# Changing a nanobody against an archaeal DUF1922 domain-containing protein

Target sequence: MVEYYVITCPYCGEYLACKVGARTKTCTLCGRRFEVRKARILRKVRDGREASIIIRYLKAKKAGISEQLYGKGGSEHHV

Starting nanobody: QVQLVESGGGSAQPGGSLRLSCAVSGSIFKLKGMGWFRQAPGKQRELVARIFVEDGEINYADSVKGRFTISRDNGWNTVYLQSNSLKPEDSAVYYCNVHAVSESSDGHYFYWGQGTQVTVSS

A model of the two together, with the target as the first chain:
């Protein structure tokens, strides 16, 4: 069983998952490669499924906050 | 208001080429990067290529390395994707994307074009 970290990209703040023990990660949004030790670790979870659920929740919460500040259909995307 | 307009999509035969262009207009406070994403039906949107303003680095998806080339004009007003040796699996809507930092919120923003269809016949 492989545990995962839920992290934020140090370059753009996107929520990402990586395996515990991974040395690097490439951000799926901004495309920057970075050392995992330099990223903020938000949570350690038991598997990739749990990581995906948490990331989906965090992204949805952030999107809801953005809509409150900038309105539905606004021109900006926050990560 | 930032606007991104893609062009150059269309149909190609396997092994063919297409050149995508994205015209970027509007005022951008701090441009961080430009790139291309794609999304095929039933799949998640994926990064294809990105060029970073600060250091000029370029990142490609493994699936396109050696076949696709990203470039831009000197003024960062247009970003291009030269798509060679096209395969049916490259068929997707291609989106231009710009990464910037907002003056007002100091937050990171990703601006998206409307997309241009690329279809490679099987």
């Amino acid at each position: 069983m492989v545990e995962y970290y839920v992290i934020t990209c140090p370059y753009c703040g996107e929520y990402l998952a990586c395996k515990v023990g991974a040395r690097t990660k490439t951000c799926t949004l901004c495309g920057r490669r970075f050392e995992v030790r330099k990223a903020r670790i938000l949570r350690k979870v038991r598997d990739g499924r749990e990581a995906s659920i948490i990331i989906r929740y965090l992204k949805a919460k952030k999107a809801g906050i953005s809509e409150q500040l900038y309105g539905k259909g606004g021109s900006e995307h926050h990560v | 208001q930032v606007q991104l307009v893609e062009s150059g999509g269309g149909s190609a035969q396997p092994g063919g080429s297409l050149r995508l262009s994205c015209a970027v207009s509007g005022s951008i406070f701090k441009l961080k990067g430009m790139g291309w994403f794609r999304q095929a039906p039933g799949k998640q949107r994926e990064l294809v290529a990105r060029i970073f303003v600060e250091d000029g680095e370029i990142n490609y998806a493994d699936s396109v390395k050696g076949r696709f080339t990203i470039s831009r004009d000197n003024g960062w007003n247009t970003v291009y994707l030269q798509s060679n040796s096209l395969k049916p699996e490259d068929s997707a809507v291609y989106y231009c994307n710009v990464h910037a930092v907002s003056e007002s919120s100091d937050g990171h923003y990703f601006y998206w074009g409307q997309g241009t269809q690329v279809t490679v016949s099987s």

The site centres on the target's Tyr11 and Cys12 and its stretch from Leu29 to Arg32, with Glu76 alongside. The binder meets it with CDR2, CDR3 and framework residues Phe37 and Trp112. Both chains are numbered sequentially, without an antibody numbering scheme.

All structures and outcomes here are computed predictions, not measurements. Each design changes the parent, the best binder so far, and is compared with it.

## Design 1: arginine 50 to tyrosine, tyrosine 109 to leucine, phenylalanine 110 to tryptophan

In CDR2, Arg50 hydrogen-bonds to the backbone of target Leu29 and Cys30. In CDR3, Tyr109 hydrogen-bonds to target Glu76, and Phe110 lies against target Cys12, Leu29 and Cys30. What does replacing all three do?

Result: The modelled interface deteriorates, and the parent stays. No reliable pose emerges, and no single change can be blamed.

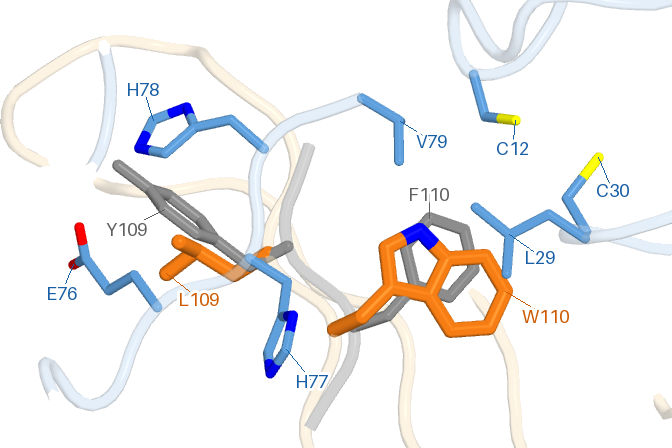
Phenylalanine 110 to tryptophan and tyrosine 109 to leucine, overlaid on the parent's pose near target Cys12, Leu29, Cys30 and Glu76, with old side chains gray, new ones orange and target residues blue. These views use one predicted model apiece and draw its polar contacts as dashes; only those that persist from model to model count as bonds in the text.

## Design 2: asparagine 59 to histidine

Asn59 in CDR2 hydrogen-bonds to the backbone of target Gly31. How does a ring fare here?

Result: The modelled interface improves, and His59 is carried forward. It rests against Gly31, whose lack of a side chain may suit a flat ring. Binder Phe110 also gains a backbone hydrogen bond with target His77, while binder Tyr109 loses its bond to Glu76, so the benefit may be partly indirect.

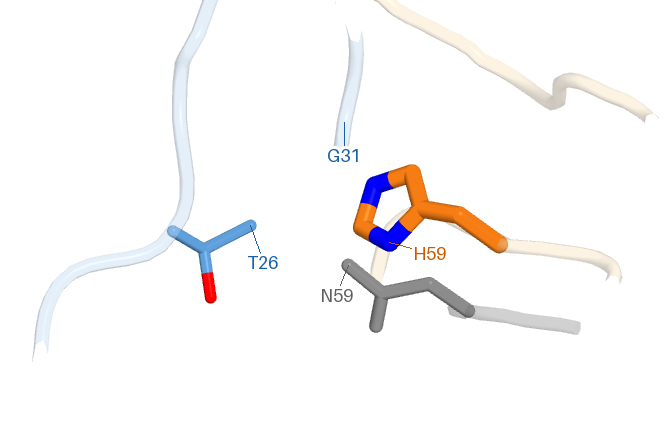
Asparagine 59 to histidine, with target Thr26 and Gly31.

## Design 3: histidine 108 to isoleucine

His108 in CDR3 touches target Cys12 and pairs backbones with target Val79. What happens with a branched hydrocarbon?

Result: The change is predicted to be very harmful and is dropped. The pose becomes uncertain. Isoleucine may lack a needed flat shape or polar group.

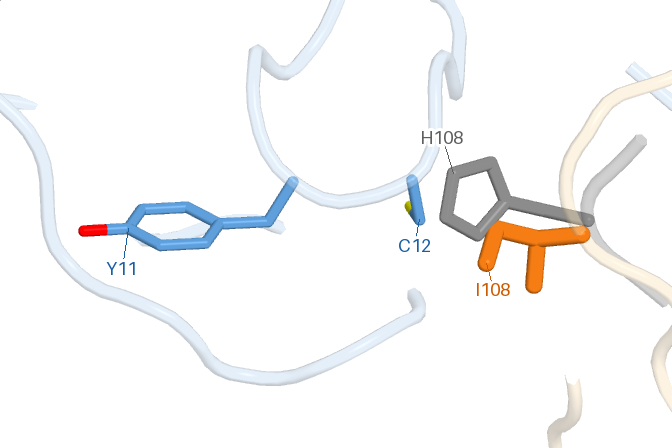
Histidine 108 to isoleucine, overlaid on the parent's pose beside target Tyr11 and Cys12.

## Design 4: phenylalanine 52 to valine

Phe52 in CDR2 covers target Cys30, Gly31 and Arg32. How does a smaller nonpolar residue compare?

Result: The modelled interaction gets much weaker, with no dependable pose, so Phe52 stays. Valine is probably too short to span this stretch.

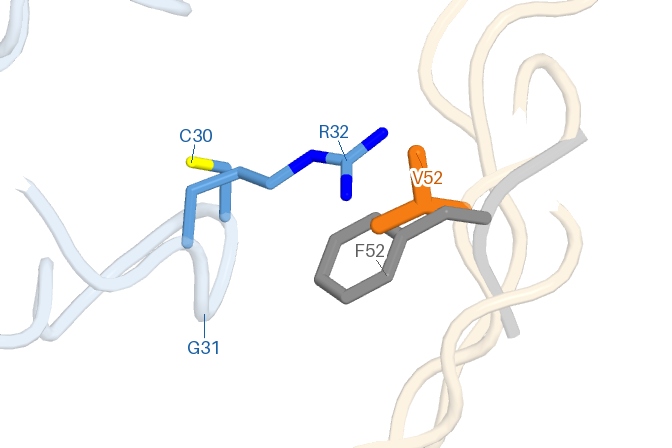
Phenylalanine 52 to valine, overlaid on the parent's pose beside target Cys30, Gly31 and Arg32.

## Design 5: arginine 50 to glutamine

Arg50 packs against target Cys30 and bonds to the backbone there and at Leu29. Can a neutral hydrogen-bond donor stand in?

Result: The modelled interface deteriorates sharply, and Arg50 is kept. The binder cannot be placed with confidence. Arginine's reach and charged tip probably suit those backbone oxygens better than a shorter amide.

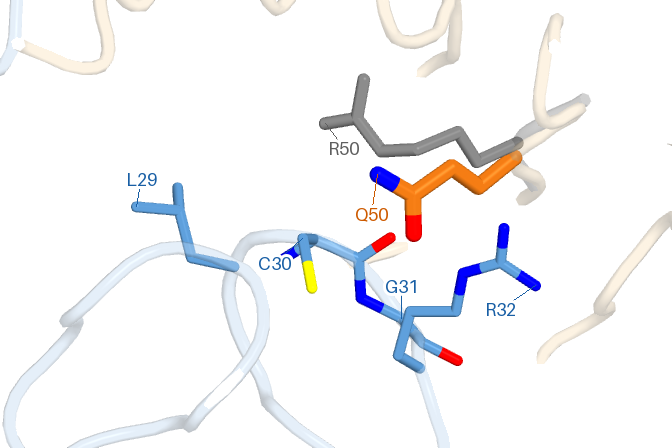
Arginine 50 to glutamine, overlaid on the parent's pose beside target Leu29 to Arg32.

## Design 6: glutamate 54 to aspartate, tyrosine 109 to arginine, phenylalanine 110 to leucine

Glu54 in CDR2 grazes target Arg32, and Tyr109 now leans on target His78. Phe110 covers target Cys12, Leu29 and Cys30. How does this combination fare?

Result: It is predicted to be very harmful and is discarded. The pose is unreliable. Losing the ring at 110 is a plausible cause, but is not isolated here.

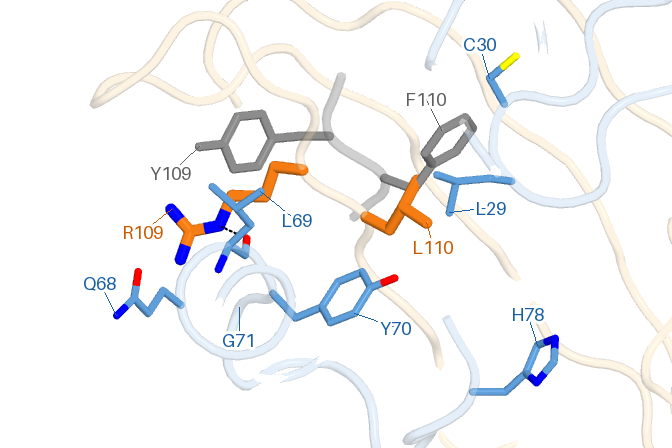
Phenylalanine 110 to leucine and tyrosine 109 to arginine, with target Leu29, Cys30, Tyr70 and His78.

## Design 7: histidine 108 to phenylalanine

His108 sits against target Cys12, its backbone bonded to target Val79. What does a different aromatic ring do?

Result: The modelled interaction gets much weaker, and the parent stands. Again the placement is uncertain. Flatness seems insufficient: both isoleucine and phenylalanine lack histidine's ring nitrogens, which may be what matters.

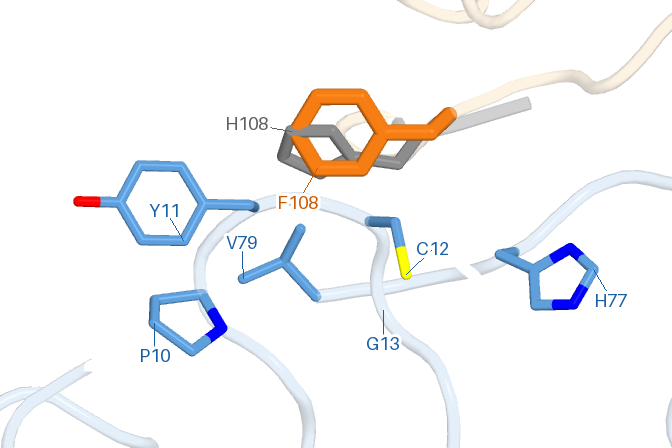
Histidine 108 to phenylalanine, with target Tyr11, Cys12, His77 and Val79.

## Design 8: arginine 50 to phenylalanine

Arg50 both bonds to and packs against the target's Leu29–Cys30 loop. How does a nonpolar ring serve?

Result: The modelled interface deteriorates greatly and has no trustworthy pose, so the change is dropped. Phenylalanine's side chain cannot donate hydrogen bonds, and its bulk probably offers no substitute.

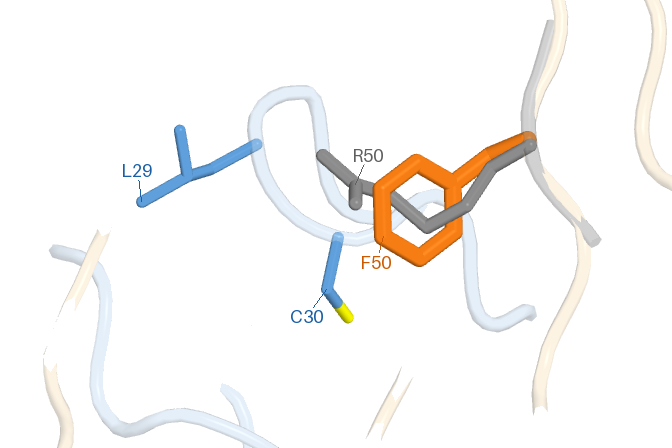
Arginine 50 to phenylalanine, overlaid on the parent's pose beside target Leu29 and Cys30.

## Design 9: phenylalanine 52 to leucine, phenylalanine 110 to arginine

Phe52 lies along target Cys30 to Arg32, and Phe110 meets target Cys12, Leu29 and Cys30. What follows from exchanging both rings?

Result: The pair is predicted to be very harmful, and both rings stay. No firm pose is found. Reduced coverage at 52 or a charge against a nonpolar patch at 110 could be responsible.

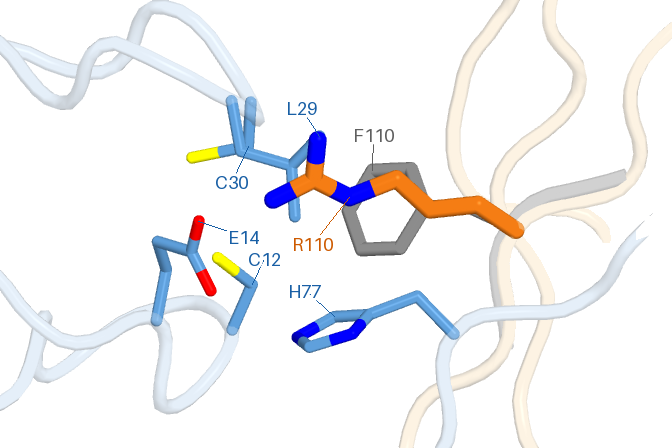
Phenylalanine 110 to arginine, overlaid on the parent's pose near target Cys12, Glu14, Leu29 and Cys30.

## Design 10: serine 105 to glycine

Ser105 in CDR3 makes no lasting contact with the target. Does removing its side chain matter?

Result: The change is predicted to be harmless but brings no gain, so the parent stays. Gly105 has no steady contact either, which probably explains the indifference.

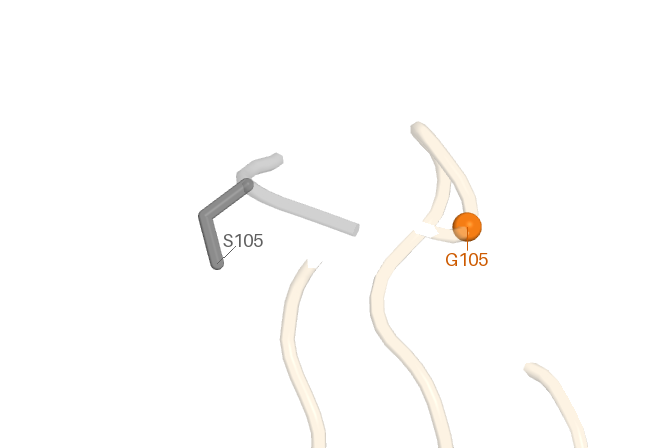
Serine 105 to glycine, with the parent overlaid on the new pose and no target residue close enough to draw.

## Design 11: phenylalanine 110 to tyrosine

Phe110 packs against target Cys12, Leu29 and Cys30 and pairs backbones with target His77. What does an added hydroxyl do?

Result: The modelled interaction gets much weaker, and Phe110 is retained. The pose is doubtful. The patch may be too snug or too nonpolar for a hydroxyl, consistent with the earlier losses involving tryptophan and arginine here.

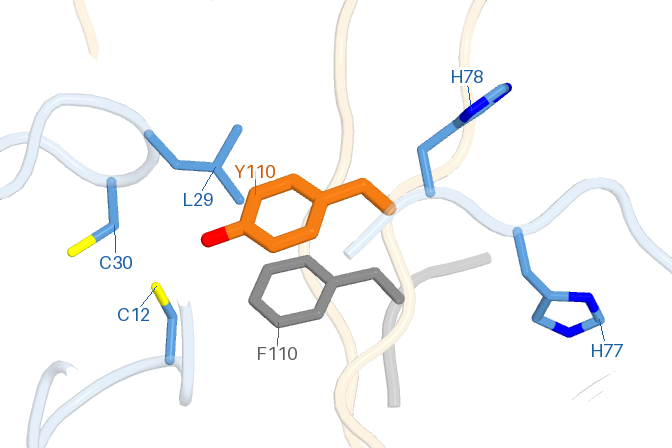
Phenylalanine 110 to tyrosine, with target Cys12, Leu29, Cys30 and His77.

## Design 12: aspartate 106 to glycine, tyrosine 109 to leucine

Asp106 in CDR3 has no steady target contact, while Tyr109 rests on target His78. What does trimming both achieve?

Result: The modelled interface improves, and both changes enter the parent. Neither new residue holds a steady contact, and binder Phe110 loses its backbone bond with target His77. The contacts do not explain the gain, and neither change can take sole credit.

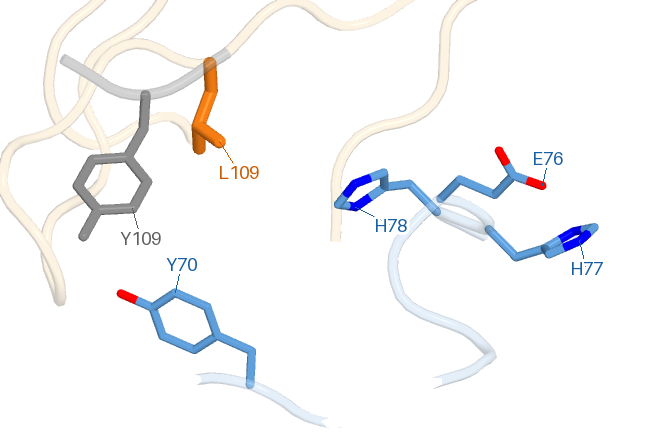
Tyrosine 109 to leucine, with target Tyr70, Glu76, His77 and His78.

## Design 13: arginine 50 to valine

Arg50 still hydrogen-bonds to the backbone of target Leu29 and Cys30. How does a short side chain do?

Result: The modelled interaction gets weaker, so Arg50 stays. Val50 only brushes target Cys30 and Gly31. Binder Phe52 loses contact with Cys30, and binder His59 trades Gly31 for target Thr26. Arginine's bonds may therefore help seat the rest of CDR2.

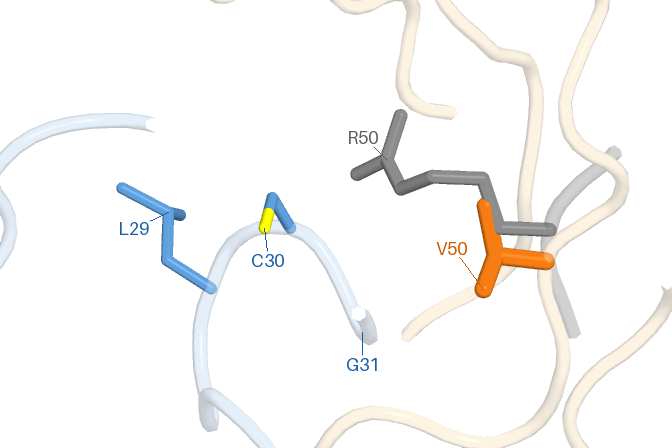
Arginine 50 to valine, with target Leu29, Cys30 and Gly31.

## Design 14: histidine 99 to tryptophan

His99 in CDR3 lies at the edge of contact with target Tyr11, Cys12 and Cys30. What does a larger ring do?

Result: The change is predicted to be helpful and is carried forward. Trp99 packs against all of them, probably filling space that histidine leaves open. Binder His108 and Phe110 regain backbone bonds with target Val79 and His77, respectively, and binder Leu109 meets target His78.

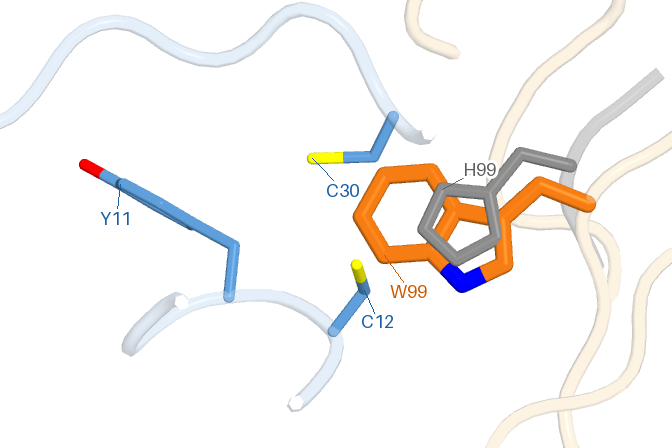
Histidine 99 to tryptophan, with target Tyr11, Cys12 and Cys30.

## Design 15: phenylalanine 52 to lysine, histidine 108 to asparagine

Phe52 covers target Cys30 to Arg32. His108 touches target Cys12 and bonds to the backbone of target Tyr11 and Val79. How do these polar replacements fare?

Result: The modelled interface deteriorates sharply, and neither is kept. There is no convincing pose. Lysine may be repelled by Arg32, and asparagine may not reproduce histidine's geometry, but their effects cannot be separated.

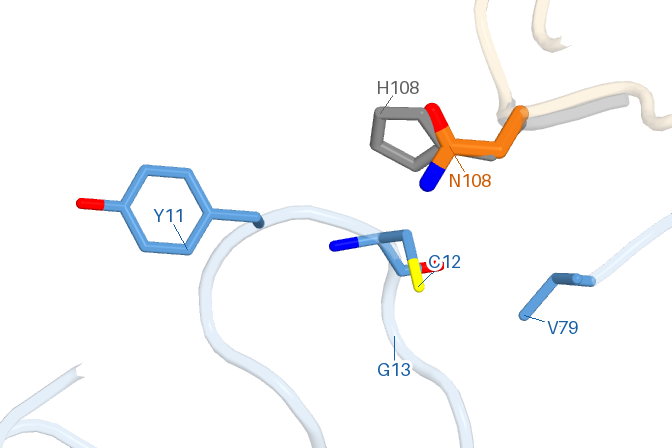
Histidine 108 to asparagine, overlaid on the parent's pose near target Tyr11, Cys12 and Val79.

## Design 16: serine 104 to arginine, serine 105 to tyrosine, leucine 109 to isoleucine

Ser104 and Ser105 in CDR3 now skim target Tyr70, while Leu109 contacts target Glu76 and His78. What do two larger residues and an isomer bring?

Result: The modelled interaction gets stronger, and all three changes are adopted. Arg104 lies against Tyr70 and hydrogen-bonds to its backbone. Tyr105 packs against target Tyr70, His78 and Val79, and hydrogen-bonds to target Lys62 and the Val79 backbone. Ile109 keeps leucine's contacts. The longer side chains probably help by reaching more surface, though no change is tested alone.

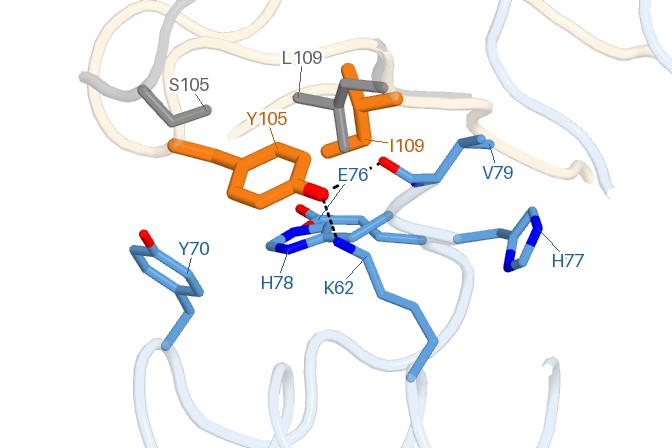
Serine 105 to tyrosine and leucine 109 to isoleucine, with target Lys62, Tyr70, Glu76, His78 and Val79.

## Design 17: aspartate 55 to tryptophan

Asp55 in CDR2 forms a salt bridge with target Arg32. What happens when a large ring replaces the charge?

Result: The change is predicted to be very harmful, and Asp55 remains. Trp55 finds no steady contact and the pose shifts. Binder Arg104 loses its packing on target Tyr70, and binder Tyr105 loses target His78 and its bond to Val79. The salt bridge probably anchors the orientation, although tryptophan's bulk may also interfere.

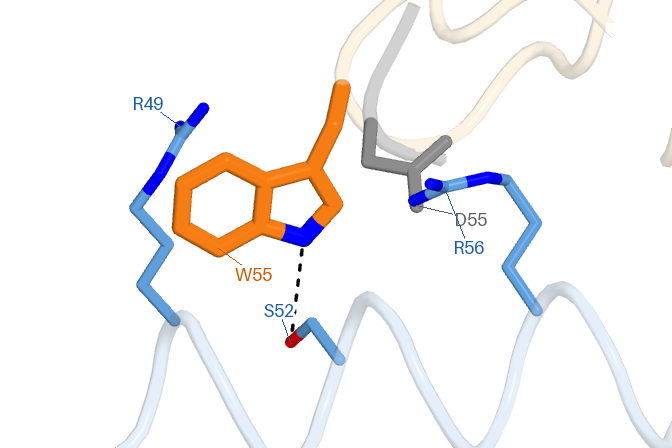
Aspartate 55 to tryptophan, with the parent overlaid on the new pose near target Arg49, Ser52 and Arg56.

## Design 18: phenylalanine 52 to lysine, tyrosine 105 to arginine

Phe52 spans target Cys30 to Arg32, and Tyr105 meets target Lys62, Tyr70, His78 and Val79. How do positive charges fare in their place?

Result: The modelled interaction gets much weaker, and the parent is unchanged. No pose is well supported. Each change removes a ring and could place like charges together, near Arg32 or Lys62, so either may be responsible.

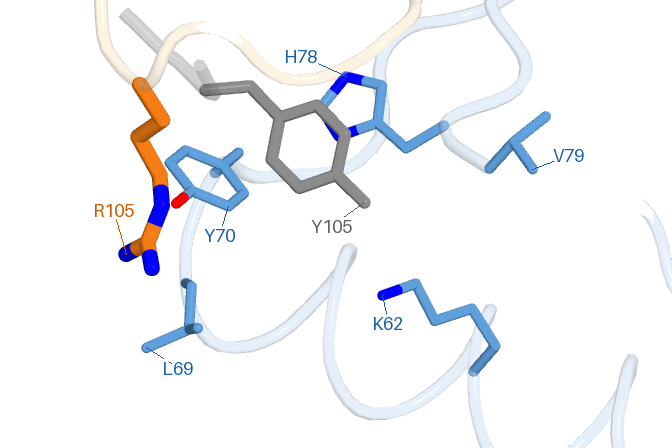
Tyrosine 105 to arginine, overlaid on the parent's pose near target Lys62, Tyr70, His78 and Val79.

## What this target wants

Design 16 is the best overall: QVQLVESGGGSAQPGGSLRLSCAVSGSIFKLKGMGWFRQAPGKQRELVARIFVEDGEIHYADSVKGRFTISRDNGWNTVYLQSNSLKPEDSAVYYCNVWAVSERYGGHIFYWGQGTQVTVSS

It differs from the start by His59, Trp99, Arg104, Tyr105, Gly106 and Ile109. Its modelled interface is greatly improved and confidently placed.

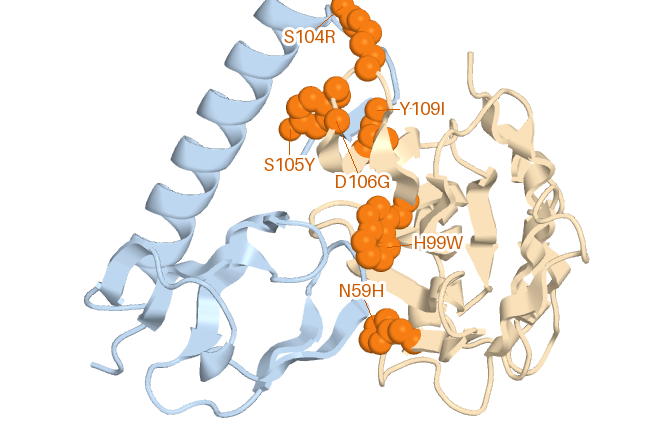
The final complex, with the target pale blue, the binder pale orange and side chains that differ from the start as orange spheres.

In the binder's CDR2, the predictions favor arginine at 50 to bond with the target's Leu29–Cys30 backbone, phenylalanine at 52 across Cys30 to Arg32, aspartate at 55 opposite Arg32, and histidine at 59 against Gly31.

In CDR3, they favor tryptophan at 99 and phenylalanine at 110 over the target's Cys12 and Cys30, with histidine at 108 bonding to the Tyr11 backbone. Arginine at 104 and tyrosine at 105, favored as part of a combination, extend the interface to target Tyr70 and Lys62. The binder's backbone at 108, 110 and 112 pairs with target Val79, His77 and Ser75, respectively. Position 109 accommodates leucine or isoleucine, and 106 accommodates glycine.

The predictions argue against replacing the binder's Arg50 with a neutral residue, shrinking Phe52, putting a bulky uncharged ring at 55, making 108 nonpolar, or adding even a hydroxyl to Phe110. They mostly favor keeping these close contacts and building outward from residues that only just reach the target.